# Minibinder design against a Bradyrhizobium HPt domain-containing protein

The target is an HPt domain-containing protein from an unclassified Bradyrhizobium.

Target sequence: MFRSDDGAVKHISESYRHLHGICGIGPTVGFSATGEAAHFAEATLMQAHHESRGLTEEEALSLKKALEHLRVVATSELRLMYQRGG

Starting minibinder sequence: MSEEERSRIASAAENANNPRGLRELRRVVAEALRRTRSPESRRVLRDLLDVIDEFIREVRRSGGGSPFPPLYAALIFYVKITYLLLKFDEEN

Predicted complex (target, then binder):
Amino acid sequence: MFRSDDGAVKHISESYRHLHGICGIGPTVGFSATGEAAHFAEATLMQAHHESRGLTEEEALSLKKALEHLRVVATSELRLMYQRGG
Amino acid sequence: MSEEERSRIASAAENANNPRGLRELRRVVAEALRRTRSPESRRVLRDLLDVIDEFIREVRRSGGGSPFPPLYAALIFYVKITYLLLKFDEEN
């Protein structure tokens, strides 16, 4: 999906926008660690997004790792919010 | 998992700011899980379903009258992360 030339640029751009939003708004709603993790994931897409190309194999592996990390961090932070009453 | 199914999940999350909306989001995710074959996508959807169930329990514990805007925003972000993971998985 992210590595093909035809659809990859669109998917990368869409993903970049989502991650950028999480990075920007996360700290204001108590999701600071998630925001930092989203920034890291955003960085893995940045070069390909800027160059309007698909990801290399190395970039795709980095993105996968970054997204899994982001999910773990977001899960932890969400559960902490439950404990603190929001 | 099709783009239509991913979009339904994302759309349902935008309306999950009350008990009815939360139940609808849960229904949409559960339906997607039943139709999804990829082990990776199934794992991600199962994790999301668990998070939604935890959210529903927490809203119930808060007694309905408790404000929880930051918690709702957190759920929306979690759904967006799930959307990206599903998109990354090159399922049928």

Every structure here, and every gain, loss or lack of change in affinity, is computed rather than measured.

## 1. Mutant F77N

Predicted affinity falls with F77N. In the starting design, F77 on the binder's fourth helix lies against target I22, I25 and F31. With asparagine there, the binder cannot be placed on the target with confidence, so the new contacts are unknown. A small polar amide is probably a poor substitute for an aromatic ring on such a hydrophobic patch. The starting design remains the incumbent.

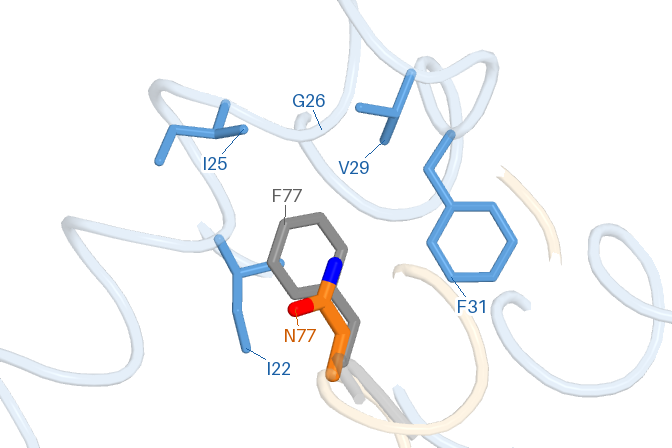
F77N laid onto the earlier design's pose near target I22, I25 and F31, with the old side chain in gray, the new one in orange and target residues in blue. Here and below, any dashes link polar atoms that lie close in one sampled model; the text goes by what most predictions agree on, which may be fewer bonds.

## 2. Mutant F55V, Y83H

F55V and Y83H together leave predicted affinity about level. On the binder's third helix, F55 rests against target Y82, and the shorter valine makes no lasting contact. Binder Y83, on the fourth helix, only grazes target E14 and H18, and histidine finds no regular partner. Meanwhile, binder V51 comes to rest on target L78. Either the lost contacts matter little or this gain offsets them. Neither mutation is kept.

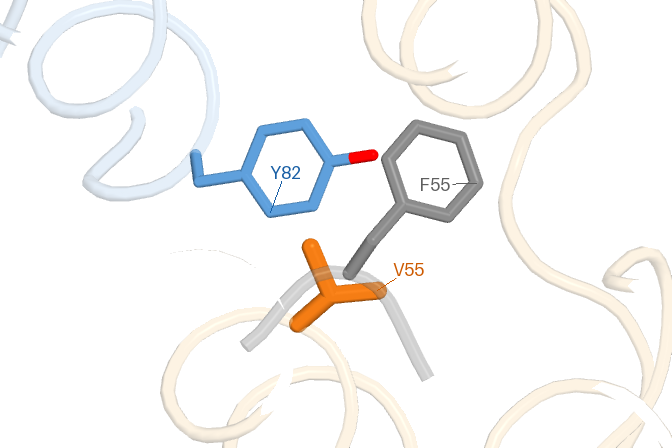
F55V on the binder, beside target Y82.

## 3. Mutant E58I, L71F

Combining E58I with L71F makes no appreciable difference to predicted affinity. Isoleucine at binder position 58, on the third helix, leans on target Y82 as the glutamate does. On the fourth helix, L71 touches target M81 and Y82, whereas phenylalanine settles against neither.

Other contacts rearrange. Binder V51 and F55 reach target L78, and binder F68 reaches target M81. Binder E54 loses its salt bridge to target R79, and binder Y78 and I81 leave target R71. The gains and losses may roughly cancel, and the incumbent is unchanged.

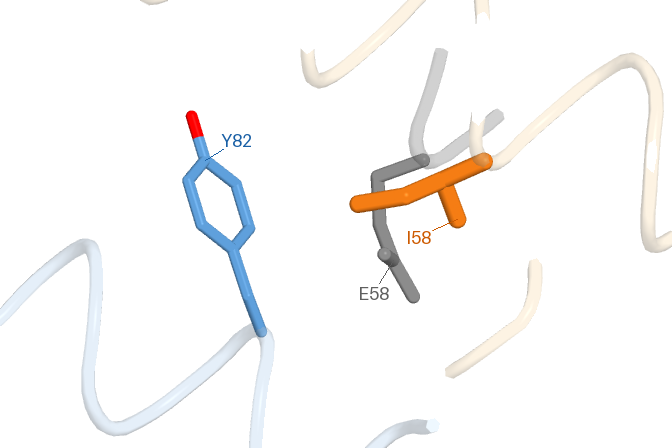
E58I on the binder, next to target Y82.

## 4. Mutant D50E

Predicted affinity rises with D50E. The mutation keeps the negative charge at this third-helix position and lengthens the side chain by a methylene group. Neither residue holds a consistent contact with the target, so local contacts do not explain the gain.

A salt bridge does appear elsewhere, between binder E40 and target K64. Glutamate generally favors helices more than aspartate does, so an indirect effect on the helix is possible. This mutant becomes the incumbent.

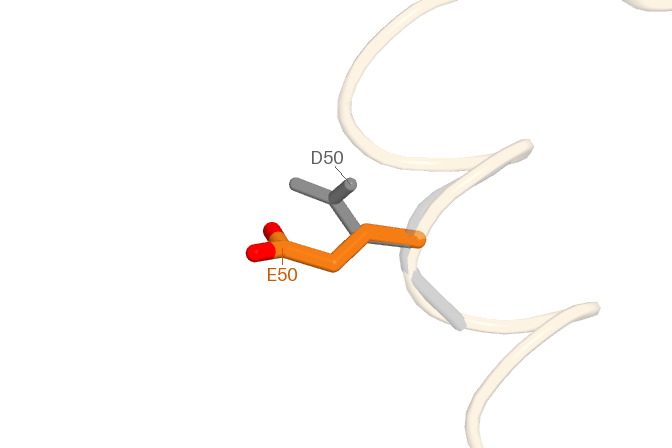
D50E on the binder, with no target residue near enough to be drawn.

## 5. Mutant F68P, Y78F

The pair F68P and Y78F lowers predicted affinity. Binder position 68 is in a loop and has no stable target contact as either residue. Binder Y78, on the fourth helix, lies against target R71, A74 and T75 and forms a hydrogen bond with T75. Phenylalanine still touches A74 and T75, but it leaves R71 and has no hydroxyl for the bond.

Binder V51 gains contact with target L78, while binder P70 leaves target V29 and binder E91 loses a hydrogen bond to the backbone of target M1. The missing hydroxyl is a plausible cause, though this mutant cannot separate it from the proline. Both mutations are dropped.

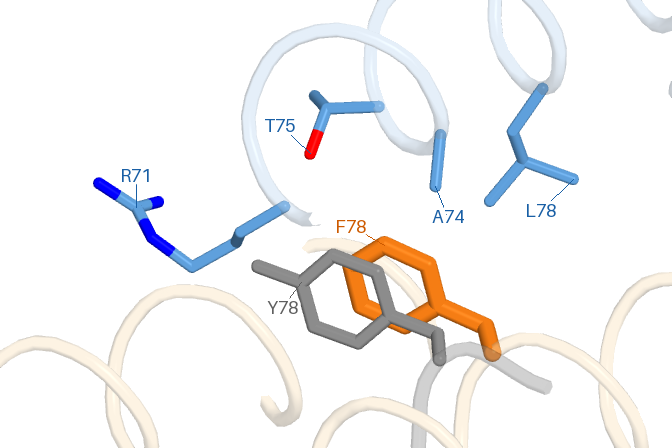
Y78F on the binder, among target R71, A74, T75 and L78.

## 6. Mutant I81L

With I81L, predicted affinity falls sharply. Binder I81 sits midway along the fourth helix, against target L70 and R71, and the leucine mutant has no reliable docking arrangement. The two residues match in size and are similarly hydrophobic, but isoleucine branches closer to the backbone. This suggests that the site depends on side-chain shape as well as hydrophobicity. The incumbent keeps I81.

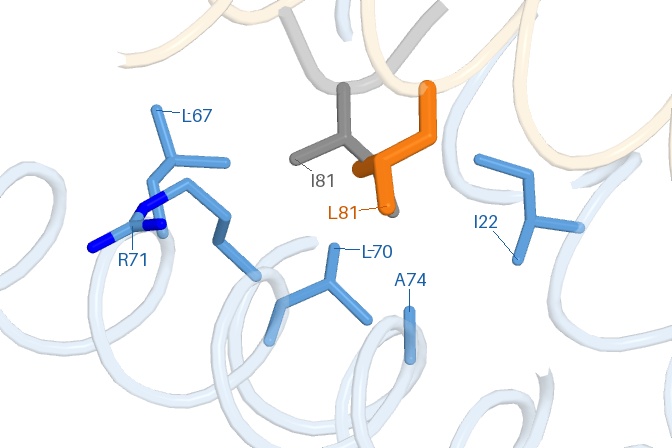
I81L on the binder, with target I22, L67, L70, R71 and A74.

## 7. Mutant E58Y

Predicted affinity holds steady under E58Y. Tyrosine keeps the glutamate's contact with target Y82 and extends to target G85. Binder V51 also gains a backbone hydrogen bond to target Y82, and binder K80 and I81 pick up target H18 and I22, respectively.

These additions bring no clear benefit. Together with the earlier isoleucine, the result suggests that position 58 tolerates quite different side chains. E58Y is not carried forward.

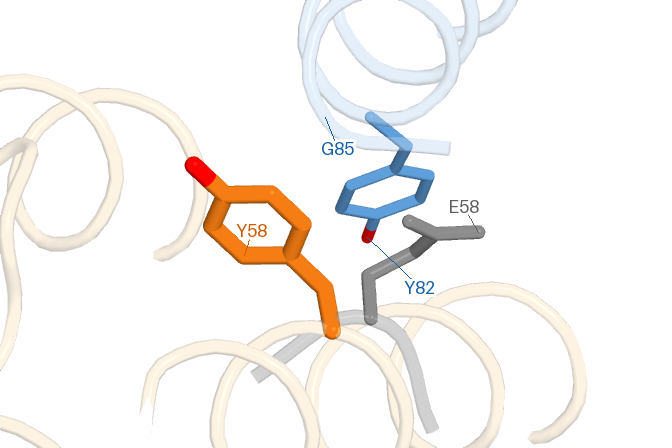
E58Y on the binder, near target Y82 and G85.

## 8. Mutant V51I

V51I raises predicted affinity. Valine at this third-helix position only brushes target L78 and Y82, while isoleucine, larger by one carbon, sits properly against L78. Closer packing between the two hydrophobic side chains is the likely source of the gain.

The hydrogen bond from binder Y78 to target T75 disappears, so a design can improve without it. The new incumbent carries D50E and V51I.

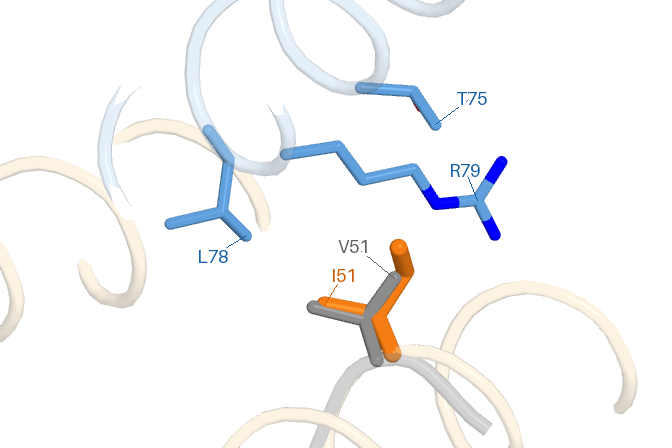
V51I on the binder, facing target T75, L78 and R79.

## 9. Mutant E54L

A large fall in predicted affinity follows E54L. Binder E54, one turn along the third helix from I51, forms a salt bridge with target R79. Leucine cannot pair with that charge and rests on target Y82 instead.

Binder F55 also gains contact with target Y82, and the hydrogen bond between binder Y78 and target T75 returns, but these do not compensate. The carboxylate facing R79 appears to be worth more than added hydrophobic contact here. E54 stays.

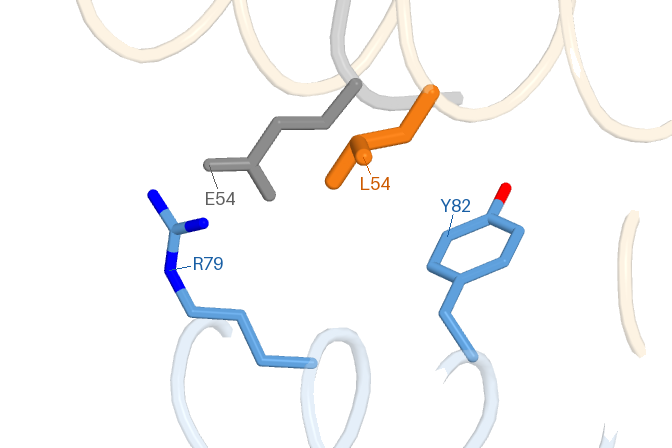
E54L on the binder, alongside target R79 and Y82.

## 10. Mutant K87Y, E91N

Predicted affinity falls when K87Y and E91N are made together. Both lie toward the end of the binder's fourth helix, by the target's N-terminus. K87 touches target M1, F2 and H11, with a hydrogen bond to H11 and a salt bridge to E14. Tyrosine retains the F2 and H11 interactions but gives up M1 and the salt bridge. Binder E91 lies on target M1 and F2 and hydrogen-bonds to the backbone of F2 and R3, whereas asparagine leaves only a backbone-to-backbone bond with M1.

Binder N92 gains contact with target M1 and binder Y78 regains its bond to target T75, but the bridge from binder E40 to target K64 breaks. The lost polar interactions may explain the decline, which cannot be assigned to either mutation alone. Neither is retained.

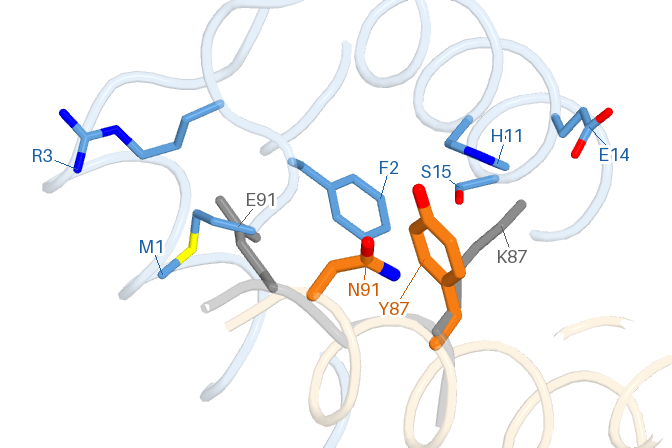
K87Y and E91N on the binder, near target M1, F2, R3, H11 and E14.

## 11. Mutant S7R, L84F

With S7R and L84F, predicted affinity rises. Position 7, on the binder's first helix, has no persistent target contact before or after. On the fourth helix, F84 meets the same target residues as L84: S15, H18, L19 and L67.

The binder shifts on the target. Its R43 and V44 now lie against target R71, and its I51 reaches target T75. Binder Y78 and I81 move off target R71, and binder L85 leaves target E68. The larger ring may fill its site better and reseat the helices, although a contribution from S7R cannot be excluded. Both mutations join the incumbent.

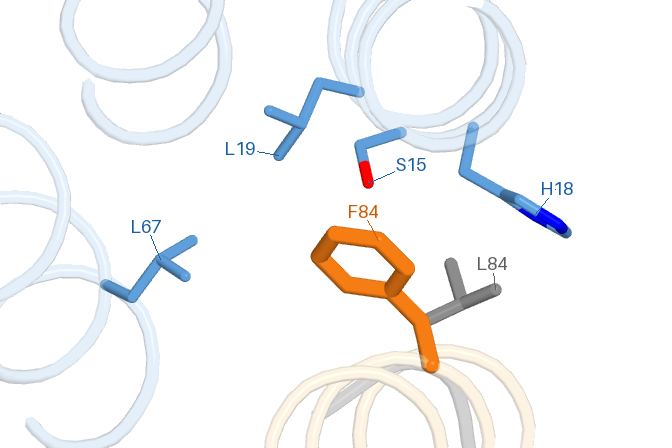
L84F near target S15, H18, L19 and L67, with the old binder laid onto the new pose.

## 12. Mutant D47E, A74D

D47E plus A74D brings predicted affinity down. On the binder's third helix, D47 forms a salt bridge with target R71 and touches target T75. Glutamate preserves the bridge and makes a hydrogen bond to T75, though binder V44 loses contact with R71.

On the fourth helix, binder A74 sits against target F31 and M81, and aspartate has the same neighbors. Putting a charge against these nonpolar side chains probably costs hydration without providing a partner. That makes A74D the likelier cause, but it is not tested alone. The incumbent stands.

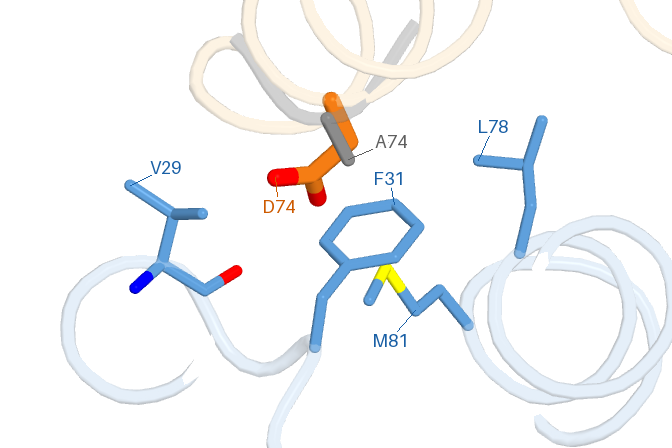
A74D on the binder, by target V29, F31, L78 and M81.

## 13. Mutant I51V, F88W

For I51V with F88W, predicted affinity falls. Binder I51 now spans target T75, L78 and R79, and valine keeps only L78. On the fourth helix, F88 lies against target L63 and L67, and tryptophan adds H11, S15 and L55.

Binder R61 gains packing and a backbone hydrogen bond at target G86. However, binder E54 loses its hydrogen bond to target Q83, and binder A74 leaves target M81. Undoing the favorable V51I could account for the result, so the effect of tryptophan itself is unresolved. Both mutations are discarded.

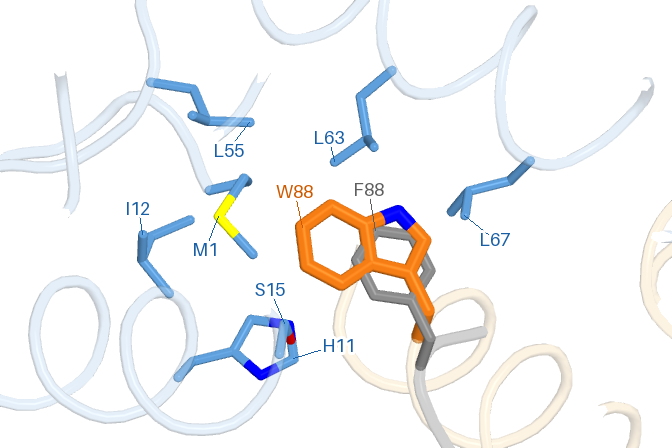
F88W on the binder, with target H11, S15, L55, L63 and L67 among its neighbors.

## 14. Mutant Y78F

On its own, Y78F causes a steep fall in predicted affinity. In the incumbent, binder Y78 lies against target A74, T75 and L78 and again forms a hydrogen bond with T75. Phenylalanine preserves the packing but loses the bond. Binder E54 also loses its hydrogen bonds to target Y82 and Q83.

The only chemical difference is the hydroxyl, and the direction agrees with mutant 5. Since mutant 8 improves without the T75 bond, that bond may not be the whole explanation, and the hydroxyl may also help position the neighboring helix. Y78 is kept.

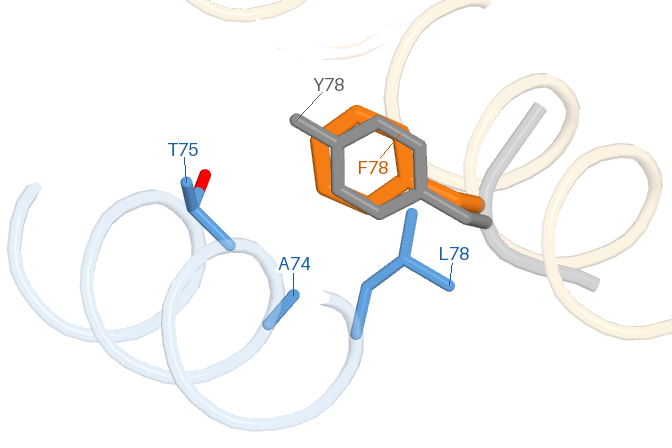
Y78F on the binder, against target A74, T75 and L78.

## 15. Mutant I81T, F88Q

Predicted affinity falls a long way with I81T and F88Q. In the incumbent, binder I81 contacts target I22 and L70, and binder F88 contacts target L63 and L67. The mutant yields no trustworthy complex from which to read new contacts.

Both mutations put smaller, polar side chains where hydrophobic ones meet a hydrophobic surface, which probably undermines the seating of the fourth helix. Position 81 is already sensitive to leucine, but the share of each mutation is unknown. Neither is adopted.

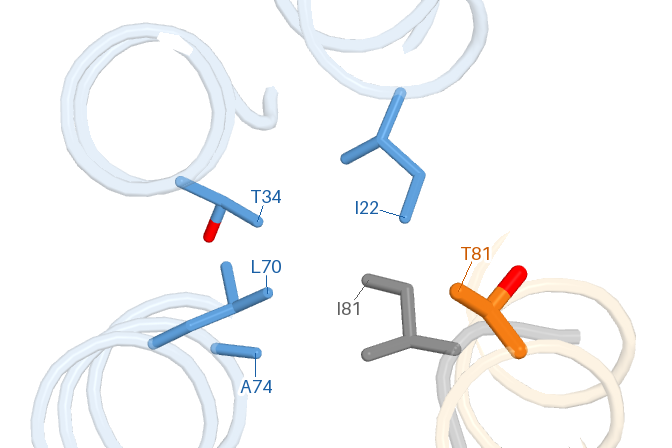
I81T laid onto the earlier design's pose, near target I22, T34, L70 and A74.

## 16. Mutant D47F, E54R

Together, D47F and E54R cut predicted affinity severely. Binder D47 pairs with target R71 and touches T75. Binder E54 pairs with target R79, rests on Y82 and hydrogen-bonds to Y82 and Q83. The mutant's position on the target is too uncertain to describe.

Phenylalanine removes the negative charge facing R71, and arginine would bring a positive charge toward R79. Lost charge complementarity is a reasonable explanation and agrees with E54L, though the role of D47F is not isolated. The incumbent keeps both acidic residues.

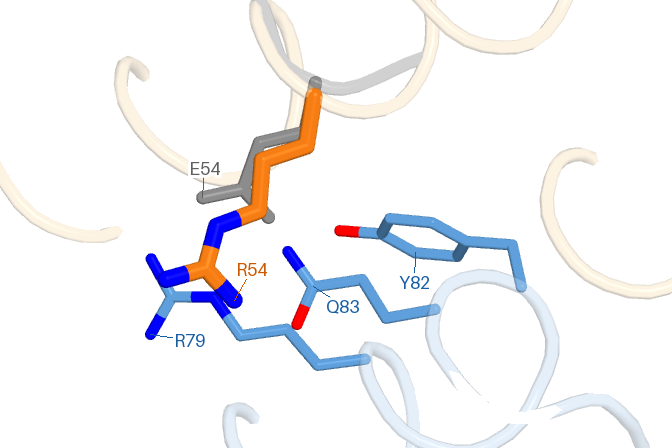
E54R laid onto the earlier design's pose, close to target R79, Y82 and Q83.

## 17. Mutant A73R, T82M

Predicted affinity rises for A73R with T82M, both on the binder's fourth helix. Position 73 has no sustained target contact as alanine or arginine. Binder T82 has none either, but the longer, flexible methionine reaches target R71, perhaps covering the nonpolar part of its side chain.

Binder A74 leaves target M81, binder F84 leaves target L67, and binder K87 loses its salt bridge to target E14. The methionine contact is the most visible reason for the gain, but the two mutations are not separated. Both pass into the incumbent.

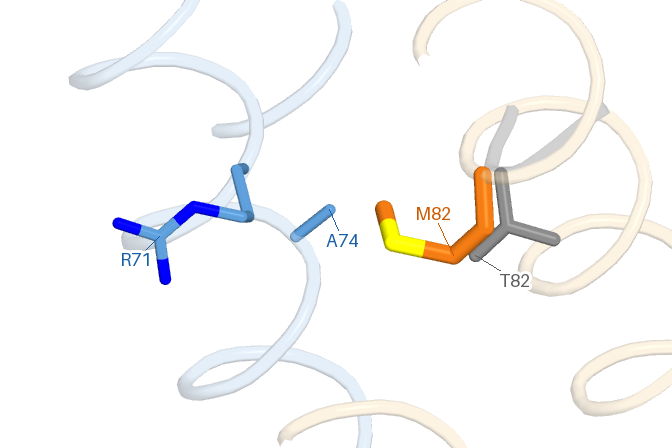
T82M on the binder, beside target R71 and A74.

## 18. Mutant F68P

F68P alone leaves predicted affinity essentially unchanged. Neither phenylalanine nor proline at this binder loop position keeps contact with the target, which probably explains the tolerance. The result also points to Y78F as the cause of the fall in mutant 5, although the surrounding design now differs. The proline is not kept.

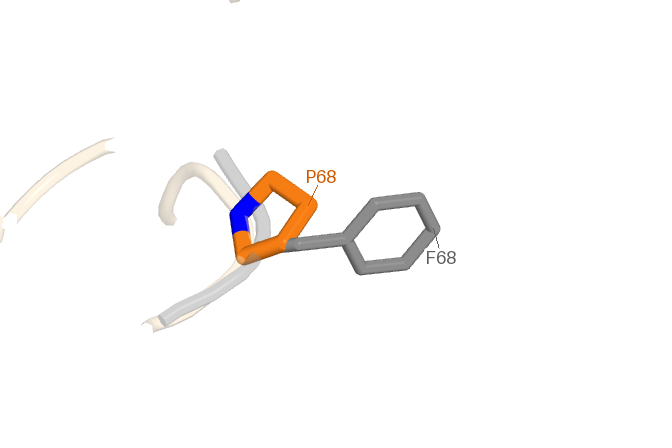
F68P in the binder's loop, with no target residue close enough to show.

## The resulting design

The best design overall is mutant 17, which carries S7R, D50E, V51I, A73R, T82M and L84F. Its predicted affinity is far above that of the starting design, and its interface is modelled with confidence. Binder E50, which has no target partner when first introduced, now forms a salt bridge with target R79.

Final minibinder sequence: MSEEERRRIASAAENANNPRGLRELRRVVAEALRRTRSPESRRVLRDLLEIIDEFIREVRRSGGGSPFPPLYRALIFYVKIMYFLLKFDEEN

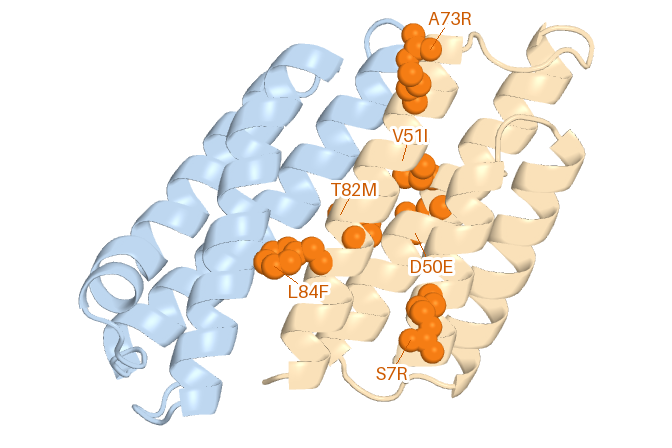
The whole final complex, with the target in pale blue, the binder in pale orange and the side chains that differ from the start as orange spheres.

## What the predictions favor against this target

The predictions favor a hydrophobic face on the binder's fourth helix. Binder F77 covers the target patch around I22, I25, V29 and F31, binder I81 fits against target I22 and L70, and binder L85 and F88 meet target L67. Position 81 appears to need isoleucine's particular shape. Position 78 favors tyrosine, with its hydroxyl near target T75. F84 and M82 belong to improved designs, though each arrives with a second mutation.

On the third helix, the predictions favor acidic residues facing the target's basic ones: binder E40 with target K64, D47 with R71, and E50 and E54 with R79. The evidence is most direct for E54. Among these charges, isoleucine suits binder position 51 better than valine, probably by reaching further across target T75, L78 and R79.

The changes to avoid are polar replacements on the hydrophobic face, leucine at 81, loss of the Y78 hydroxyl or the E54 carboxylate, and probably a charge at binder position 74. Binder positions 58 and 68 appear more permissive, and added contacts alone do not guarantee a rise in predicted affinity.